# Fitting a nanobody to a greasy, acidic surface

How do you grip a helix whose hydrophobic side chains lie among carboxylates? Covering the greasy part sheds water favorably, but burying an acid without a partner is costly. That is the problem posed by our target, a carrier domain-containing protein from Streptomycetaceae.

Here is the target: MSSIVIDERISEVLKEIAELPESFEIAAEQDLKADLNIDSLKLIDIVVQVEAVLDIELGDEFSRDLVTVGDLQRQVSEHVGA

And the starting nanobody: DVQLVESGGGLVQPGGSLRLSCAASGFTSSIRAMSWFRQAPGKEREFIGAIVLARNRAYYAVSEKGRFTISRDNSKNTLYLQMNSLRPEDTAVYYCAAKDSLRRIYDVNYADYWGQGTLVTVSS

Nothing here has been assayed; structures and binding outcomes alike are model predictions. Numbering runs sequentially along each chain, not by an antibody scheme. Substituted residues are always the binder's, and the partners they touch are the target's. We compare each variant with the template, the best design so far.

## 1. Positions 103 and 104

We begin in CDR3 with Arg103 to Phe and Arg104 to Lys. Arg103 only grazes the target, while Arg104 forms a salt bridge with Glu19. This variant should bind about as well as the template, which stays. Phe103 rests on Glu16 and the bridge disappears, so small effects may cancel.

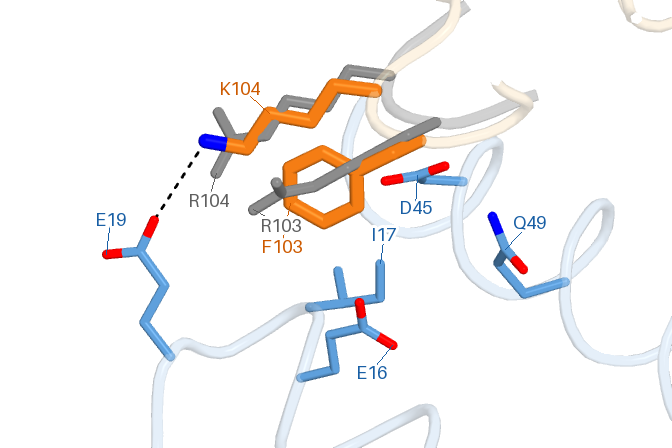
Arg103 to Phe and Arg104 to Lys, old side chains gray and new orange, with target Glu16, Glu19 and Asp45 in blue. Only one of the repeated predictions is pictured each time, with dashes for its possible hydrogen bonds; the discussion ignores those that don't recur across predictions.

## 2. Positions 59 and 105

Tyr59, in CDR2, touches Val48 and Phe62 and hydrogen-bonds to Glu51; Ile105, in CDR3, touches Ile44. Introduce Tyr59 to Phe and Ile105 to Leu, and you get a predicted improvement. We keep both. Phe59 trades Glu51 for Ile44 and Val47, and Leu105 meets Val48. Together they may cover the hydrophobic patch better.

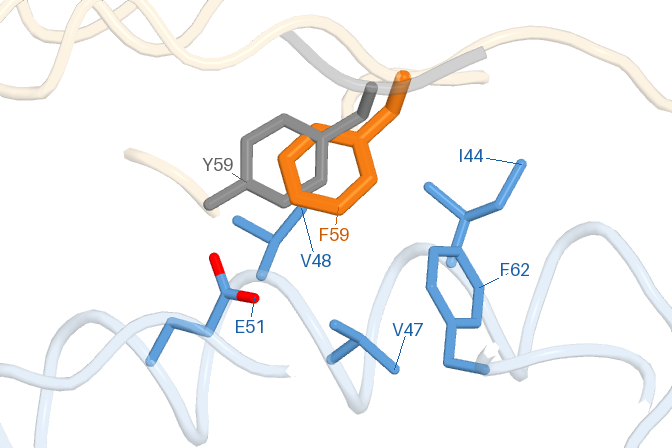
Tyr59 to Phe, with target Ile44, Val47, Val48 and Glu51.

## 3. Positions 57, 104 and 106

Now take Arg57 to Lys, Arg104 to Lys and Tyr106 to Thr. CDR2's Arg57 pairs with Glu51, Glu57 and Asp60, Arg104 with Glu19, and CDR3's Tyr106 lies against Leu41 and Asp45. The computed outcome is a gain, and all three enter the template.

Lys57 retains just one salt bridge, to Glu51, and Lys104 has none. Thr106 adds Ile44 and hydrogen-bonds to Asp45 through both side chain and backbone, while the binder's Leu105 backbone also reaches Asp45. Satisfying that carboxylate plausibly outweighs the lost bridges.

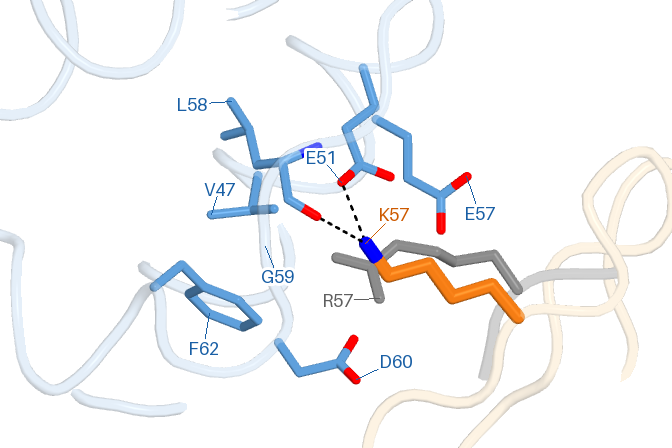
Arg57 to Lys, with target Glu51, Glu57, Leu58 and Asp60.

## 4. Positions 55, 59 and 106

Next come Arg55 to Phe, Phe59 to Tyr and Thr106 to Trp. Arg55, in CDR2, holds Asp55 and Ile56, Phe59 covers the hydrophobic patch, and Thr106 grips Asp45. Against the template, the prediction reads far worse. No reliable pose emerges, so contacts cannot tell us why.

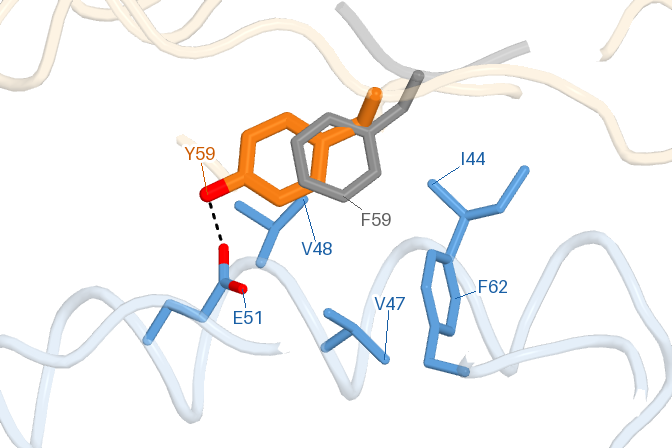
Phe59 to Tyr, with target Ile44, Val48, Glu51 and Phe62.

## 5. Positions 103 and 105

Consider Arg103 to Tyr and Leu105 to Lys. Here Arg103 pairs with Glu16 and contacts Gln49, and Leu105 sits on Val48. The variant should bind much less avidly than the template. Its placement is uncertain, though putting a charge beside Val48 could be costly.

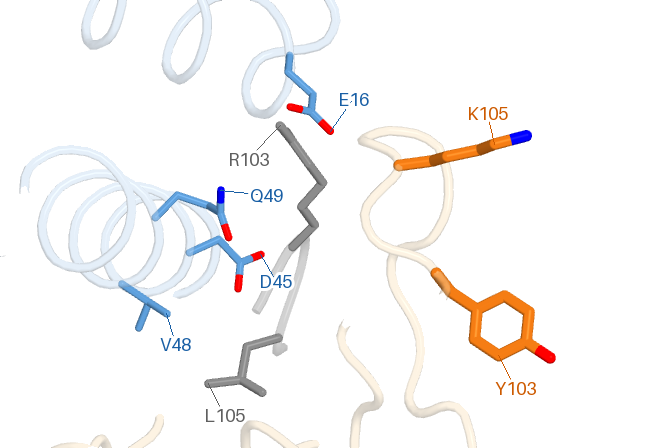
Arg103 to Tyr and Leu105 to Lys, overlaid on the earlier design's pose, with target Glu16, Val48 and Gln49.

## 6. Positions 103 and 106

Arg103 still pairs with Glu16, and Thr106 touches Leu41, Ile44 and Asp45. Introduce Arg103 to Leu and Thr106 to Ala, and predicted binding declines. Leu103 touches Glu16 and Gln49 without a salt bridge; Ala106 keeps the backbone bond to Asp45 but loses the hydroxyl bond and Ile44. Either substitution could be responsible.

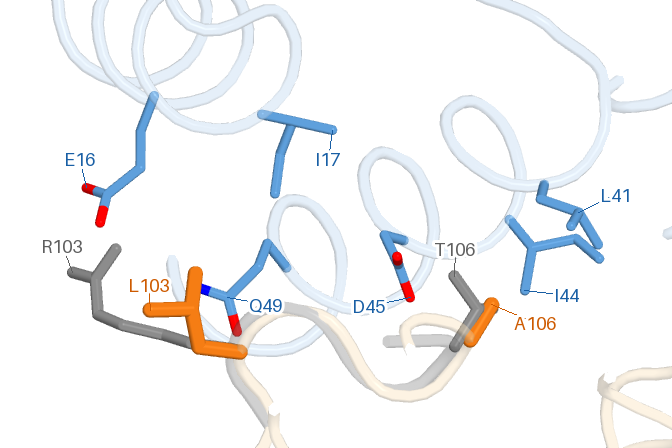
Thr106 to Ala and Arg103 to Leu, with target Glu16, Leu41 and Asp45.

## 7. Positions 104 and 106

What about Lys104 to Tyr and Thr106 to Phe? Lys104 only brushes the surface, whereas Thr106 bonds to Asp45. The modelled outcome is a large loss. Tyr104's backbone bonds to Asp45, but Phe106 lies against Leu41, Lys42 and Asp45 without hydrogen bonding. A ring probably makes a poor neighbor for that acid.

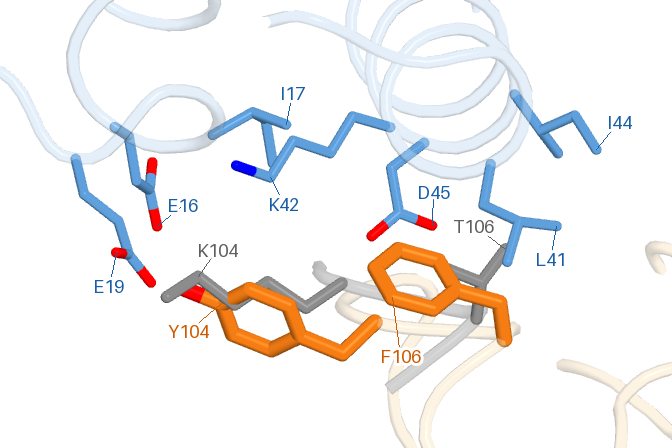
Thr106 to Phe and Lys104 to Tyr, with target Leu41, Lys42 and Asp45.

## 8. Positions 54, 103 and 105

Here we have Ala54 to Ser, Arg103 to Phe and Leu105 to Val. Ala54, in CDR2, has no lasting partner, Arg103 engages Glu16 and Gln49, and Leu105 contacts Asp45 and Val48. Against the template, the prediction reads better, and all three carry forward.

Ser54 stays unengaged and Val105 preserves leucine's contacts. Phe103 and the binder's Lys104 now lean on Ile17, and its Phe59 regains Val47, so broader packing may explain the gain.

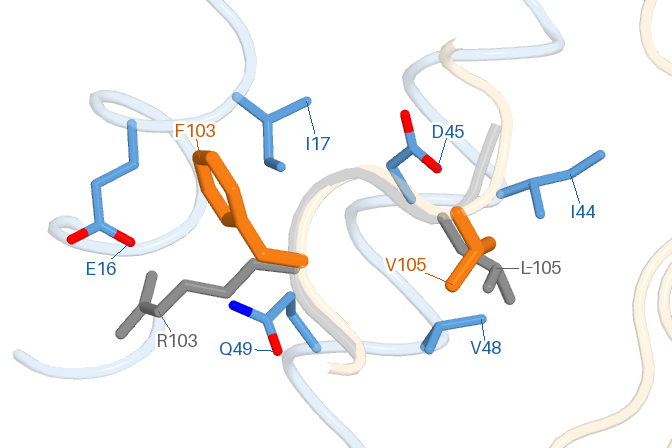
Arg103 to Phe and Leu105 to Val, with target Ile17, Asp45 and Val48.

## 9. Positions 55, 102 and 103

Take Arg55 to Tyr, Leu102 to Asp and Phe103 to Tyr. Arg55 bridges Asp55 and Glu57, CDR3's Leu102 touches Val48, and Phe103 touches Ile17. This variant should bind less avidly than the template. The new residues hydrogen-bond to Glu51, Gln49 and Glu16, respectively. Apparently that cannot offset lost salt bridges, thinner packing and added negative charge near an acidic surface.

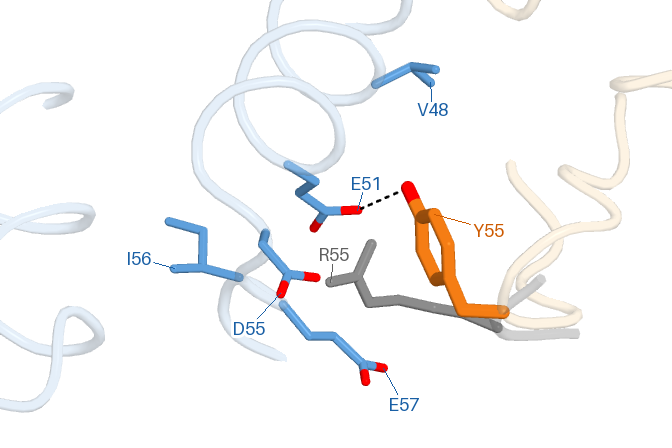
Arg55 to Tyr, with target Glu51, Asp55 and Glu57.

## 10. Positions 103 and 106

Phe103 rests on Ile17, and Thr106 holds Asp45 beside Leu41 and Ile44. Introduce Phe103 to Leu and Thr106 to Lys, and you get a steep predicted decline. There is no trustworthy pose to inspect. Lysine might seem to suit an aspartate, but it may be too long here.

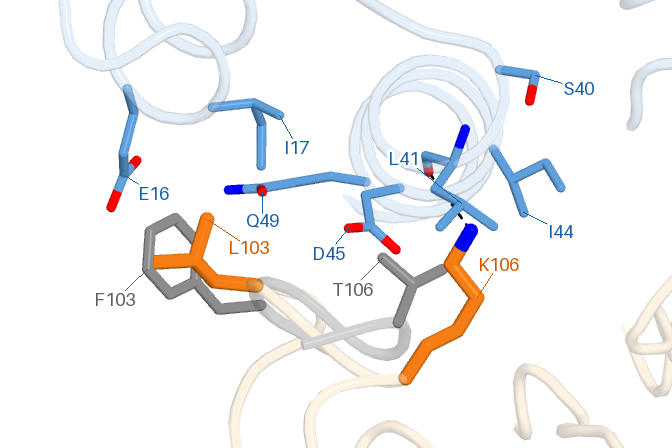
Thr106 to Lys and Phe103 to Leu, with target Ile17, Leu41 and Asp45.

## 11. Positions 55, 103 and 106

Now try Arg55 to Asn, Phe103 to Ile and Thr106 to Val, replacing partners of Asp55, Ile17 and Asp45, respectively. The expected outcome is a loss. Asn55 disengages, Ile103 hardly reaches the target, and Val106 packs like threonine but lacks its hydroxyl bond. Each could contribute.

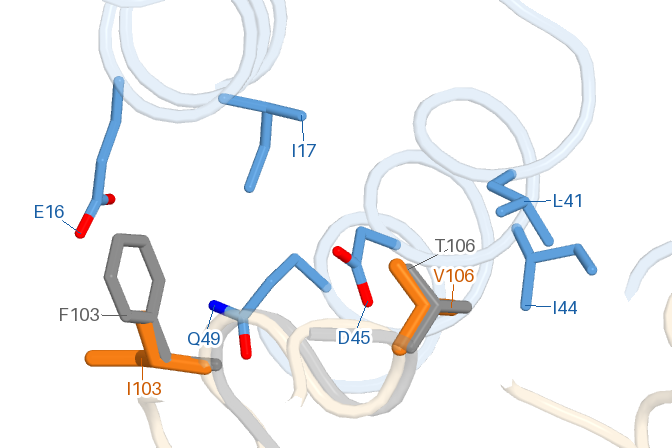
Thr106 to Val and Phe103 to Ile, with target Ile17, Ile44 and Asp45.

## 12. Positions 59, 104 and 106

Phe59 to Tyr, Lys104 to Arg and Thr106 to Tyr restore starting residues. Phe59 covers Ile44, Val47 and Val48, Lys104 meets Ile17 and Glu19, and Thr106 holds Asp45. Against the template, the prediction reads far worse. Tyr59 bonds to Glu51 and Arg104 to Glu19 and Asp45, but binder positions 105 and 106 lose their hydrogen bonds to Asp45, a likely source of the damage.

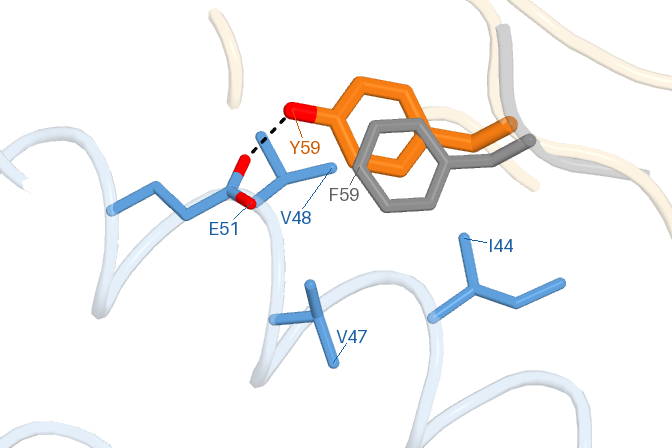
Phe59 to Tyr, with target Ile44, Val47, Val48 and Glu51.

## 13. Positions 57, 105 and 106

Consider Lys57 to Arg, Val105 to Phe and Thr106 to Trp. Lys57 pairs with Glu51, while Val105 and Thr106 hug the helix around Asp45. The variant should bind far less avidly than the template. Its geometry is unresolved, so crowding by the adjacent rings is only a guess.

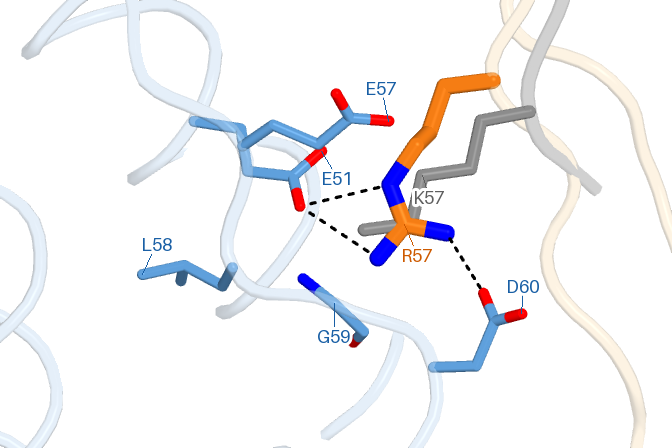
Lys57 to Arg, with target Glu51, Glu57 and Asp60.

## 14. Positions 102, 104 and 105

Leu102 and Val105 both touch Val48, and Lys104 reaches Ile17 and Glu19. Introduce Leu102 to Val, Lys104 to Gly and Val105 to Tyr, and predicted binding falls sharply. Without a dependable pose, we can only suspect that glycine loosens the loop or tyrosine fails to fit.

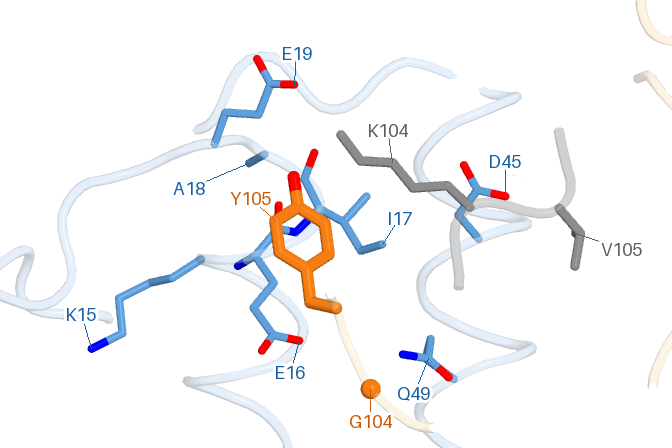
Val105 to Tyr and Lys104 to Gly, overlaid on the earlier design's pose, with target Ile17, Glu19 and Asp45.

## 15. Positions 59 and 102

Take Phe59 to Tyr and Leu102 to Ile. Both old residues touch Val48, and Phe59 also covers Ile44 and Val47. The computed outcome is a wash, so the template stands. Tyr59 bonds to Glu51 and Ile102's backbone to Gln49, perhaps balancing packing lost at binder positions 59 and 105.

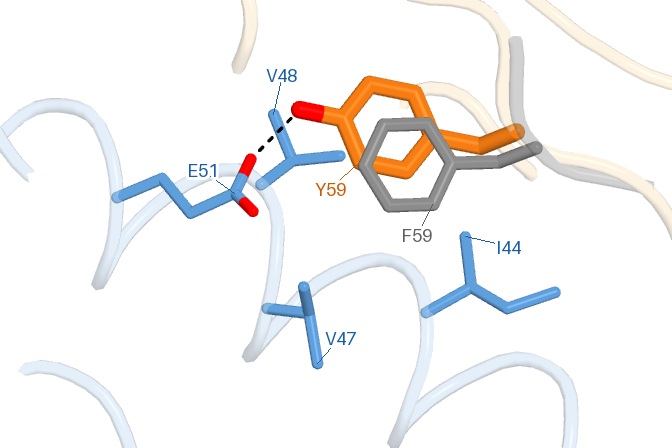
Phe59 to Tyr, with target Ile44, Val47, Val48 and Glu51.

## 16. Positions 55, 103 and 106

Now come Arg55 to Tyr, Phe103 to Gly and Thr106 to Ser. Arg55 bridges Asp55 and Glu57, Phe103 covers Ile17, and Thr106 contacts Leu41, Ile44 and Asp45. Against the template, the prediction reads far worse. Ser106 preserves the Asp45 bonds and Tyr55 finds Glu51, but that seems insufficient without arginine's bridges and the packing of phenylalanine and threonine.

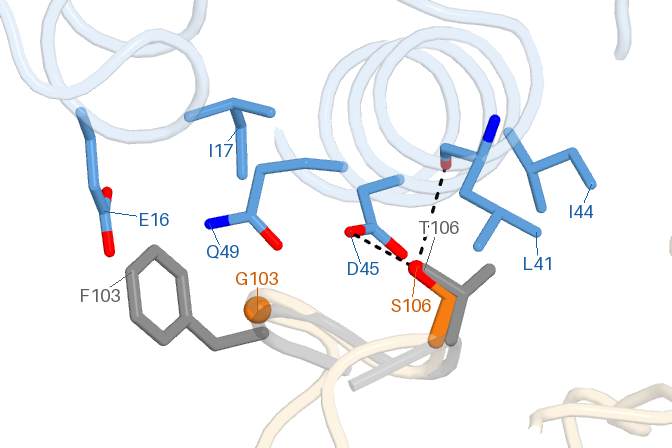
Thr106 to Ser and Phe103 to Gly, with target Ile17, Leu41, Ile44 and Asp45.

## What this target wants

The best design is variant 8, predicted to bind far better than the start, with a confidently modelled interface: DVQLVESGGGLVQPGGSLRLSCAASGFTSSIRAMSWFRQAPGKEREFIGAIVLSRNKAFYAVSEKGRFTISRDNSKNTLYLQMNSLRPEDTAVYYCAAKDSLFKVTDVNYADYWGQGTLVTVSS

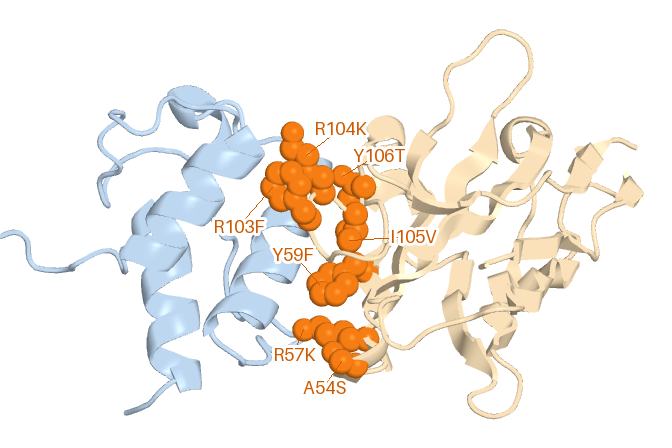
The final complex, target pale blue and binder pale orange, with side chains that differ from the start as orange spheres.

Substitutions always came in groups, so individual preferences are inferences. At the center, the predictions favor threonine at binder position 106 and an aliphatic residue such as valine at 105, which together hydrogen-bond to target Asp45 and cover its greasy neighbors. The binder's Phe47, Val52, Phe59 and Leu102 extend that cover, with tyrosine at 59 tolerated alongside isoleucine at 102. Its Phe103 reaches target Ile17.

At the rim, they favor positive charge: binder Arg55 for target Asp55 and Glu57, Lys57 for Glu51, and Lys104 for Glu19. They argue against replacing Arg55, putting rings or lysine at 105 or 106, or stripping Thr106 of its hydroxyl or methyl group.